# Mutations in a nanobody modelled against a phage tail terminator-like protein

The target was a phage tail terminator-like protein from *Pseudomonas*.

Target sequence: MSQALIKRAFEAALEVYANDKALPVAYPGQAFERPSGMYLSCHAIPALTDSLTLEGDHRLYSGTFQINVIFPAGDGTGDGDEIAQELADHFPLNARFGAVGVQVMTPMSIVAPIITDGLISIPASFSYRLDTN

Starting nanobody, numbered sequentially along the chain: QVQLVESGGGLVQAGGSLRLSCAASGRTDSIFSMGWFRQAPGKERESVAAIVLRSGIAHYADSVKGRFTISRDNSKNTVYLQMNSLKPEDTAVYYCAASQLFFGYYASEYDYWGQGTQVTVSS

The two are predicted to dock like this:
């Protein structure tokens, strides 16, 4: 299923970045022990699947991949902002990922932090697209 | 349309060092990541290290972490593998590979391959 392959492709790319920075990642559906410091979470959010042919032999898969940079409140956001910007550089517009070749369609958007239960979360997301036959 | 040429292989004693080079030529504007793979006789080809050419972010197999370093010189379209603290288990043919993907984990994700260079580590 192409949405599962898309998810796998982006998660693999995120894992490479996260290992380089020694950051834990909470992947959807996996057991995760929250660390005392900074960590990442991620979600692939599929949009409607479409077809550009009457025969239905083409599929357009689109959606959003969101990464959250999560860290304790109280020390400002500077380290989190830096990680969010590096993630934007790691998923640049037009880059392709995985054997399926899923493409990043927008620059990563980094939006206002959310503060909940003593944690700051910086959401960062981009849109993606994959055409298949 | 991309050619890869490895160099720097050879015979070295255990504990020694070698530096492999891989020069890319041709349509190099179409490649965004490069890596090193190795294959010992009777074994499957395995990933050693990979690098995102734009950023320099690298990934390593667990067996080589802390001993091997991949780097790139984009002005020369060349990647390097610095191999330190070599062990007899590192003996293999080392292949350079390049991908049109921003990053590739698996051999199947690499589009272009070099001819390979032999590394032999004697005990």

Every structure and binding effect described here was predicted by computation, not measured.

## Leucine 101 to serine

The first candidate changed leucine 101 to serine in the starting nanobody, the initial baseline. This CDR3 leucine rested against Arg96 and Phe97 on a target strand. The candidate ranked worse and could not be placed reliably, probably because small, polar serine offers little nonpolar surface.

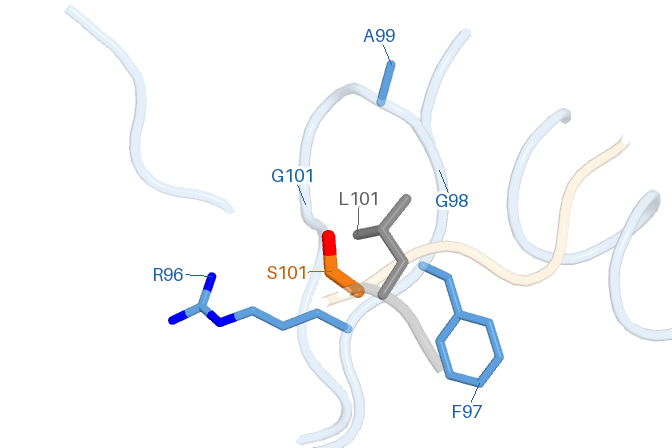
Leucine 101 (gray) to serine (orange), overlaid on the baseline pose, with target Arg96 and Phe97 (blue). Throughout, dashed lines are the polar contacts of just the one model drawn; the text follows the consensus of the predictions, so the two can differ.

## Phenylalanine 102 to isoleucine

Phe102 of CDR3, which touched target His90, Pro92, Ala95 and Phe97 and shared a backbone hydrogen bond with Arg96, became isoleucine. The ranking was essentially unchanged, and the baseline stood. Isoleucine kept these interactions, suggesting that an aromatic ring was dispensable. Elsewhere, nanobody Phe32 reached target Pro92, Asn94 and Ala95, while nanobody Glu109 lost its packing against target Ala99.

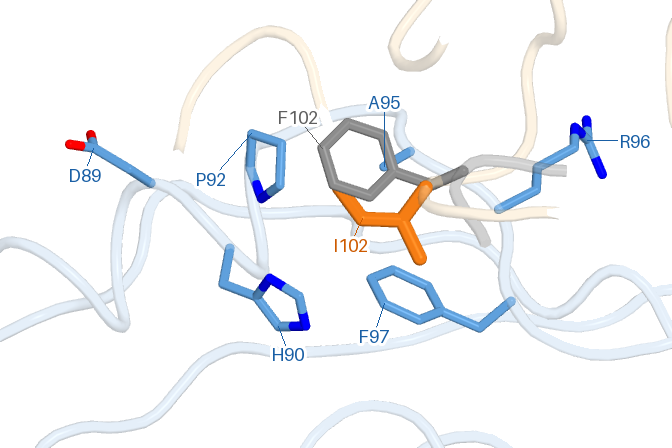
Phenylalanine 102 to isoleucine, with target His90, Pro92, Ala95 and Phe97.

## Phenylalanine 103 to tyrosine and glutamate 109 to aspartate

Both mutations lay in CDR3. Phe103 contacted Val16 on a target helix, while Glu109 lay against target Ala99 and hydrogen-bonded to its backbone. The calculation strongly disfavored the pair, and no dependable pose emerged. Either the added hydroxyl or the shortened acid could have been responsible.

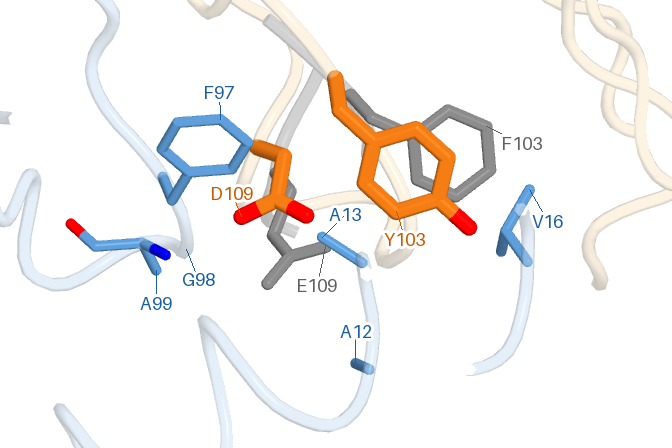
Phenylalanine 103 to tyrosine and glutamate 109 to aspartate, with target Val16 and Ala99.

## Tyrosine 105 to asparagine

Asparagine replaced CDR3 Tyr105, which covered target Ala12 and Val16. The modelled interface deteriorated sharply, leaving the pose uncertain. A large ring may have been needed to shield the helix or support the nanobody's own loop.

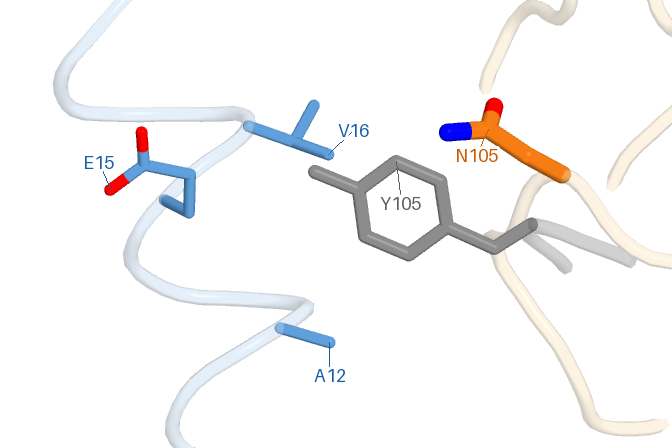
Tyrosine 105 to asparagine, overlaid on the baseline pose, with target Ala12 and Val16.

## Isoleucine 57 to lysine and glutamate 109 to serine

Ile57 of CDR2 sat against target Val16, Tyr17 and Asp20, and Glu109 held the backbone of target Ala99. Mutated together to lysine and serine, they ranked far worse, without a trustworthy pose. Lysine brought charge to a partly nonpolar patch and serine has little reach, but their effects were inseparable.

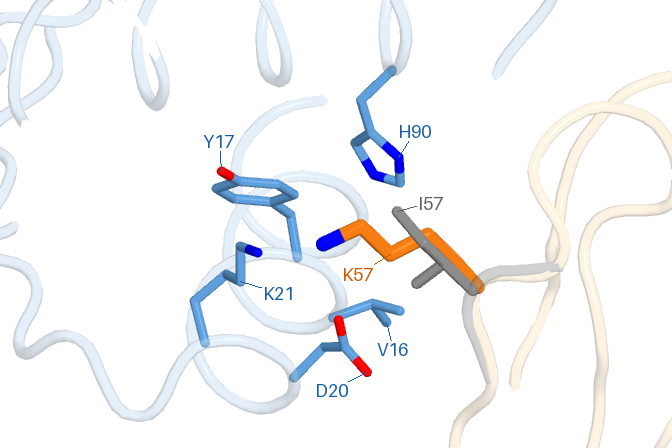
Isoleucine 57 to lysine, overlaid on the baseline pose, with target Val16, Tyr17 and Asp20.

## Glutamate 109 to leucine

Glu109, the partner of target Ala99, was next changed alone, to leucine. This candidate was heavily disfavored and lacked a reliable placement. Leucine's side chain cannot form hydrogen bonds, so the target loop plausibly needed a polar group of sufficient length.

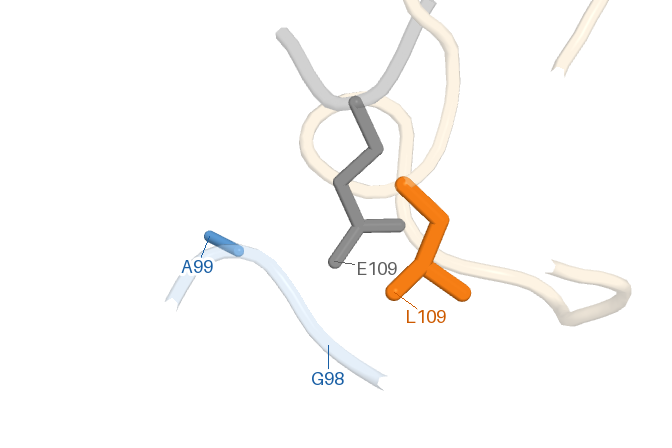
Glutamate 109 to leucine, with target Gly98 and Ala99.

## Leucine 101 to aspartate

Aspartate took the place of Leu101 beside target Arg96 and Phe97. The calculation disfavored it, and the pose was unresolved. Any attraction to the arginine apparently failed to offset the lost hydrophobic contact.

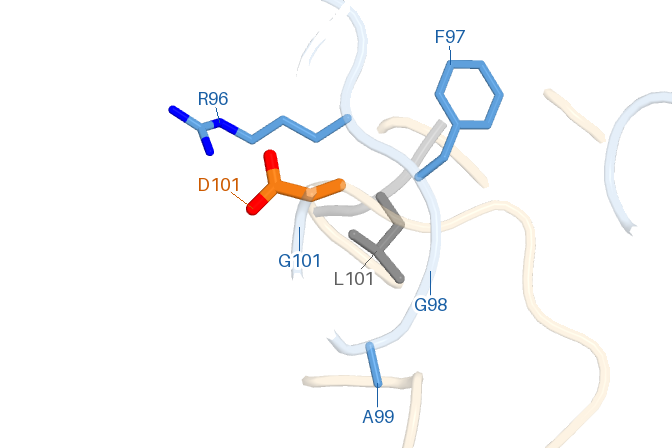
Leucine 101 to aspartate, overlaid on the baseline pose, with target Arg96 and Phe97.

## Phenylalanine 102 to tryptophan

Phe102, lodged among target His90, Pro92, Ala95 and Phe97, was enlarged to tryptophan. The modelled interface improved greatly, and this candidate became the baseline. Tryptophan retained the contacts with Pro92, Ala95 and Phe97 and the backbone bond to Arg96, and it now hydrogen-bonded to the His90 backbone. Nanobody Glu109 also reached target Gly98. The indole probably suited the site by combining a broad nonpolar face with an NH donor.

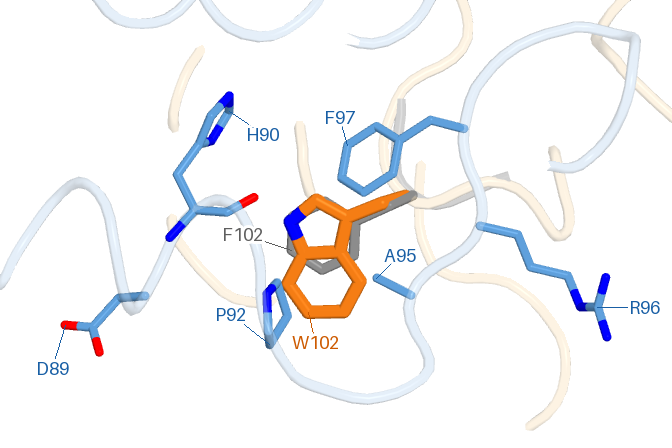
Phenylalanine 102 to tryptophan, with target His90, Pro92, Ala95 and Phe97.

## Leucine 101 to serine alongside Trp102

In the new baseline, Leu101 touched target Arg96, Phe97 and Gly98. Changing it to serine produced a much worse ranking and no credible pose. The neighboring tryptophan seemingly could not compensate for the missing leucine.

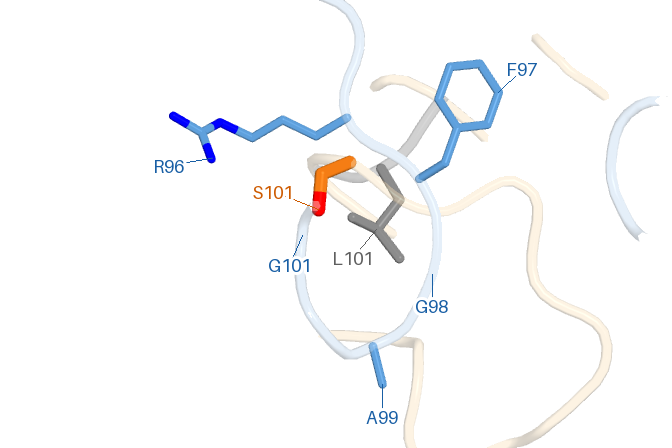
Leucine 101 to serine, overlaid on the baseline pose, with target Arg96, Phe97 and Gly98.

## Phenylalanine 103 to histidine

Phe103, still against target Val16, became histidine. The calculation strongly disfavored this mutation and settled on no clear arrangement. Histidine is aromatic but more polar, a likely mismatch for valine's hydrocarbon side chain.

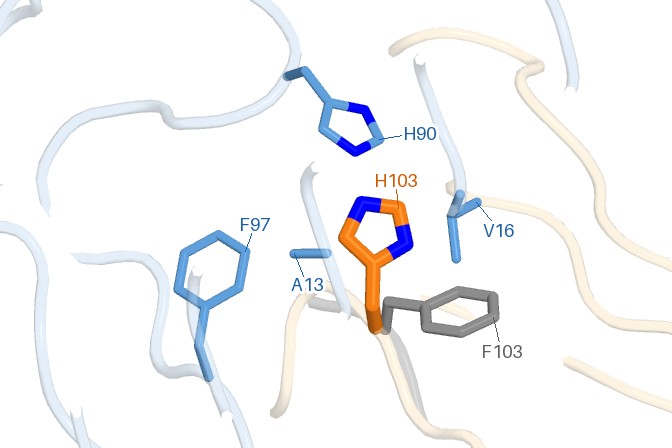
Phenylalanine 103 to histidine, with target Ala13 and Val16.

## Isoleucine 57 to tyrosine

Tyrosine was substituted for Ile57, which now contacted target Tyr17, Asp20 and His90. The modelled interface deteriorated markedly, and its geometry became doubtful. The site may have favored a compact aliphatic group over a long, polar-tipped ring.

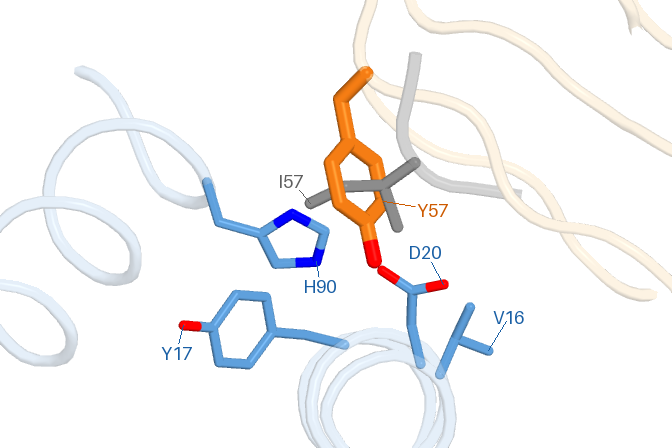
Isoleucine 57 to tyrosine, with target Tyr17, Asp20 and His90.

## Serine 55 to threonine and tyrosine 105 to tryptophan

This candidate changed CDR2 Ser55, which had no persistent target contact, to threonine, and Tyr105, which touched target Val16, to tryptophan. It ranked better, and both mutations entered the baseline. Thr55 only grazed target Asp89, and Trp105 made no consistent contact. Nanobody Trp102 gained packing against target His90, while nanobody Glu109 lost its Gly98 contact and Ala99 hydrogen bond on the target. These changes did not clearly explain the gain, and neither mutation could be credited alone.

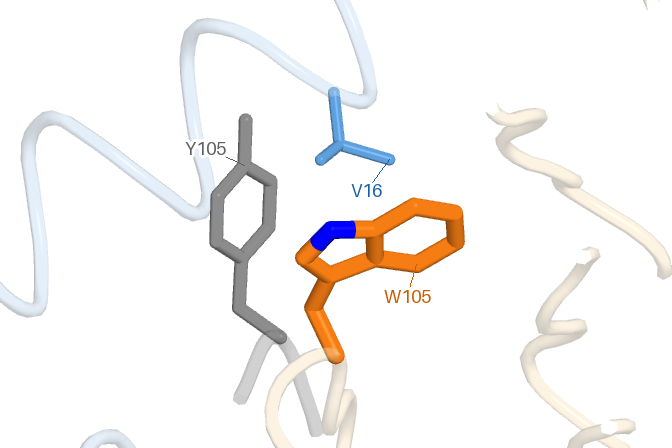
Tyrosine 105 to tryptophan, with target Val16.

## Phenylalanine 103 to leucine

Phe103, on target Val16, was then changed to leucine. The calculation favored this candidate, making it the baseline. Leucine kept the Val16 contact, and nanobody Glu109 recovered its interactions with target Gly98 and Ala99, although nanobody Trp102 lost its packing against target His90. Unlike histidine, leucine is fully nonpolar, and its smaller size perhaps let CDR3 settle more comfortably.

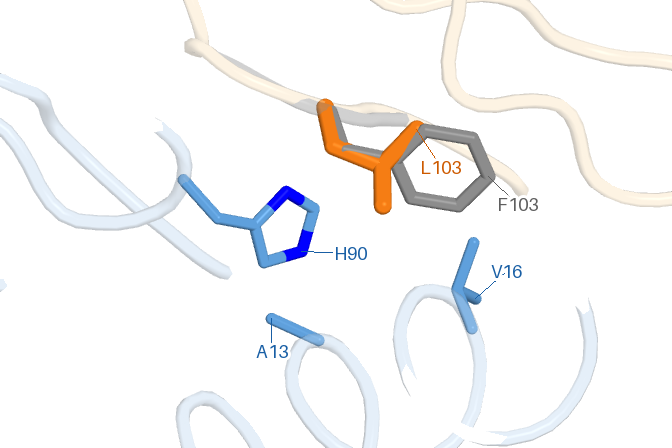
Phenylalanine 103 to leucine, with target Ala13 and Val16.

## Leucine 101 to serine and tryptophan 102 to isoleucine

Leu101 lay along target Arg96, Phe97 and Gly98, while Trp102 engaged His90, Pro92, Ala95, Arg96 and Phe97. With serine and isoleucine in their places, the candidate ranked far worse. The pose shifted: Ser101 merely brushed Arg96, and Ile102 touched His90 but lost the hydrogen bond to it and the Ala95 contact. Nanobody Ile57 left target His90, and Glu109 let go of Gly98 and the Ala99 backbone. New contacts from nanobody Phe32 apparently could not repay these losses.

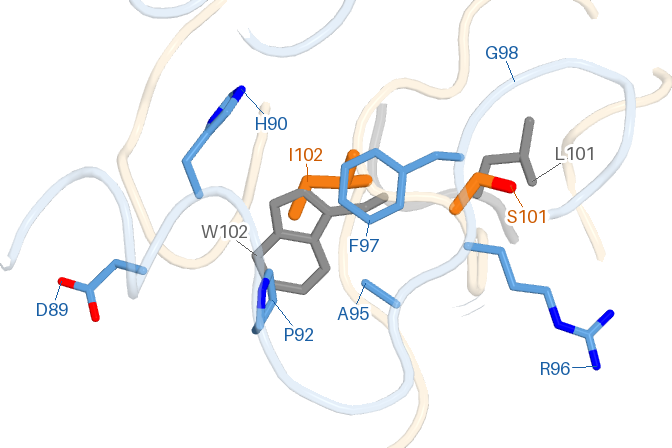
Leucine 101 to serine and tryptophan 102 to isoleucine, with target His90, Pro92, Arg96 and Phe97.

## Valine 52 to methionine and leucine 101 to phenylalanine

CDR2 Val52, in marginal contact with target His90, became methionine, and Leu101, on target Arg96, Phe97 and Gly98, became phenylalanine. The modelled interface deteriorated severely, with no secure pose. Both replacements were nonpolar but larger, so crowding at either position was a possible cause.

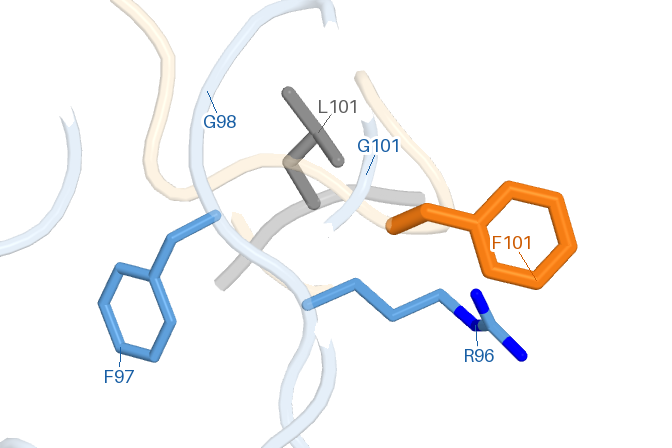
Leucine 101 to phenylalanine, overlaid on the baseline pose, with target Arg96, Phe97 and Gly98.

## Leucine 101 to serine alongside Trp102 and Leu103

Leucine 101 to serine was tested alone in this baseline, again at the contact with target Arg96, Phe97 and Gly98. It was strongly disfavored. Serine only skimmed Arg96 and Gly98 and lost Phe97, although nanobody Leu103 gained target Ala13. This supported the inference that leucine's nonpolar bulk mattered.

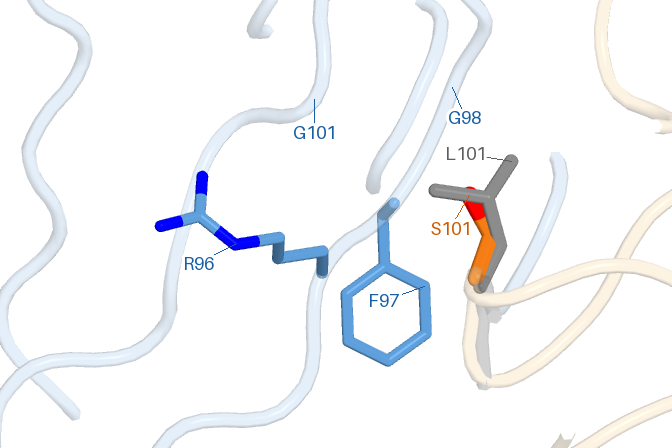
Leucine 101 to serine, with target Arg96, Phe97 and Gly98.

## Tryptophan 102 to isoleucine

Trp102, hydrogen-bonded to target His90 and set against Pro92, Ala95 and Phe97, was changed alone to isoleucine. The candidate ranked worse. Isoleucine kept the backbone bond to target Arg96 but lost the His90 hydrogen bond and Ala95 contact. As the pose moved, nanobody Phe32 met target Pro92, Asn94 and Ala95, while nanobody Ile57, Leu101 and Leu103 lost target His90, Gly98 and Val16, respectively. Since isoleucine had earlier matched phenylalanine, tryptophan's advantage probably lay in its size and donor group.

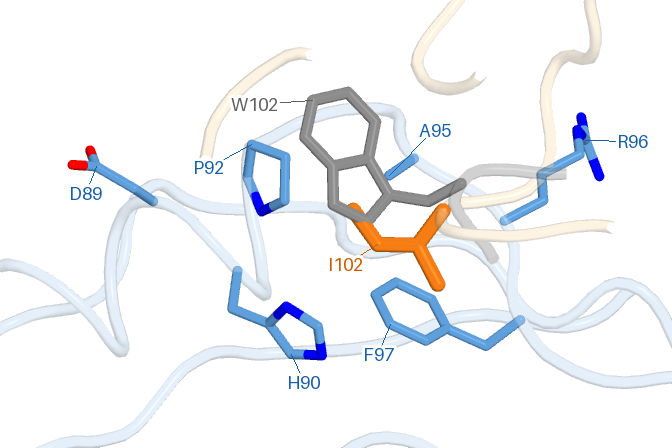
Tryptophan 102 to isoleucine, with target His90, Pro92, Ala95 and Phe97.

## What the predictions favored

The best design combined serine 55 to threonine, phenylalanine 102 to tryptophan, phenylalanine 103 to leucine and tyrosine 105 to tryptophan. It ranked far better than the start, with a confidently predicted interface.

Final sequence: QVQLVESGGGLVQAGGSLRLSCAASGRTDSIFSMGWFRQAPGKERESVAAIVLRTGIAHYADSVKGRFTISRDNSKNTVYLQMNSLKPEDTAVYYCAASQLWLGWYASEYDYWGQGTQVTVSS

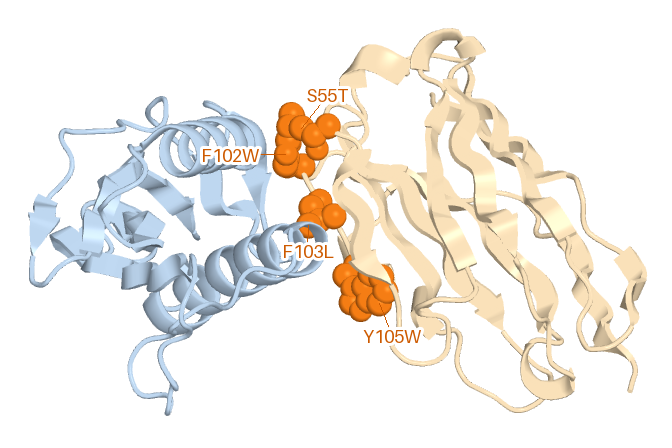
The final complex, with the target pale blue, the nanobody pale orange and mutated side chains as orange spheres.

The predictions favored a largely nonpolar CDR3 along the target's Ala95–Phe97 strand, with leucine at nanobody position 101 and tryptophan at 102, hydrogen-bonded to the target backbone at His90 and Arg96. On the target helices, Val16 was best met by leucine at 103, with nanobody His59 alongside, and Tyr17, Asp20 and His90 by isoleucine at 57. Glutamate was preferred at 109, facing target Gly98 and Ala99, although its hydrogen bond came and went. A large aromatic residue appeared useful at 105 even without steady contact.

The mutations to avoid, by these calculations, were small polar or acidic residues at nanobody position 101, isoleucine in place of Trp102, histidine at 103, asparagine at 105, tyrosine at 57 and leucine at 109.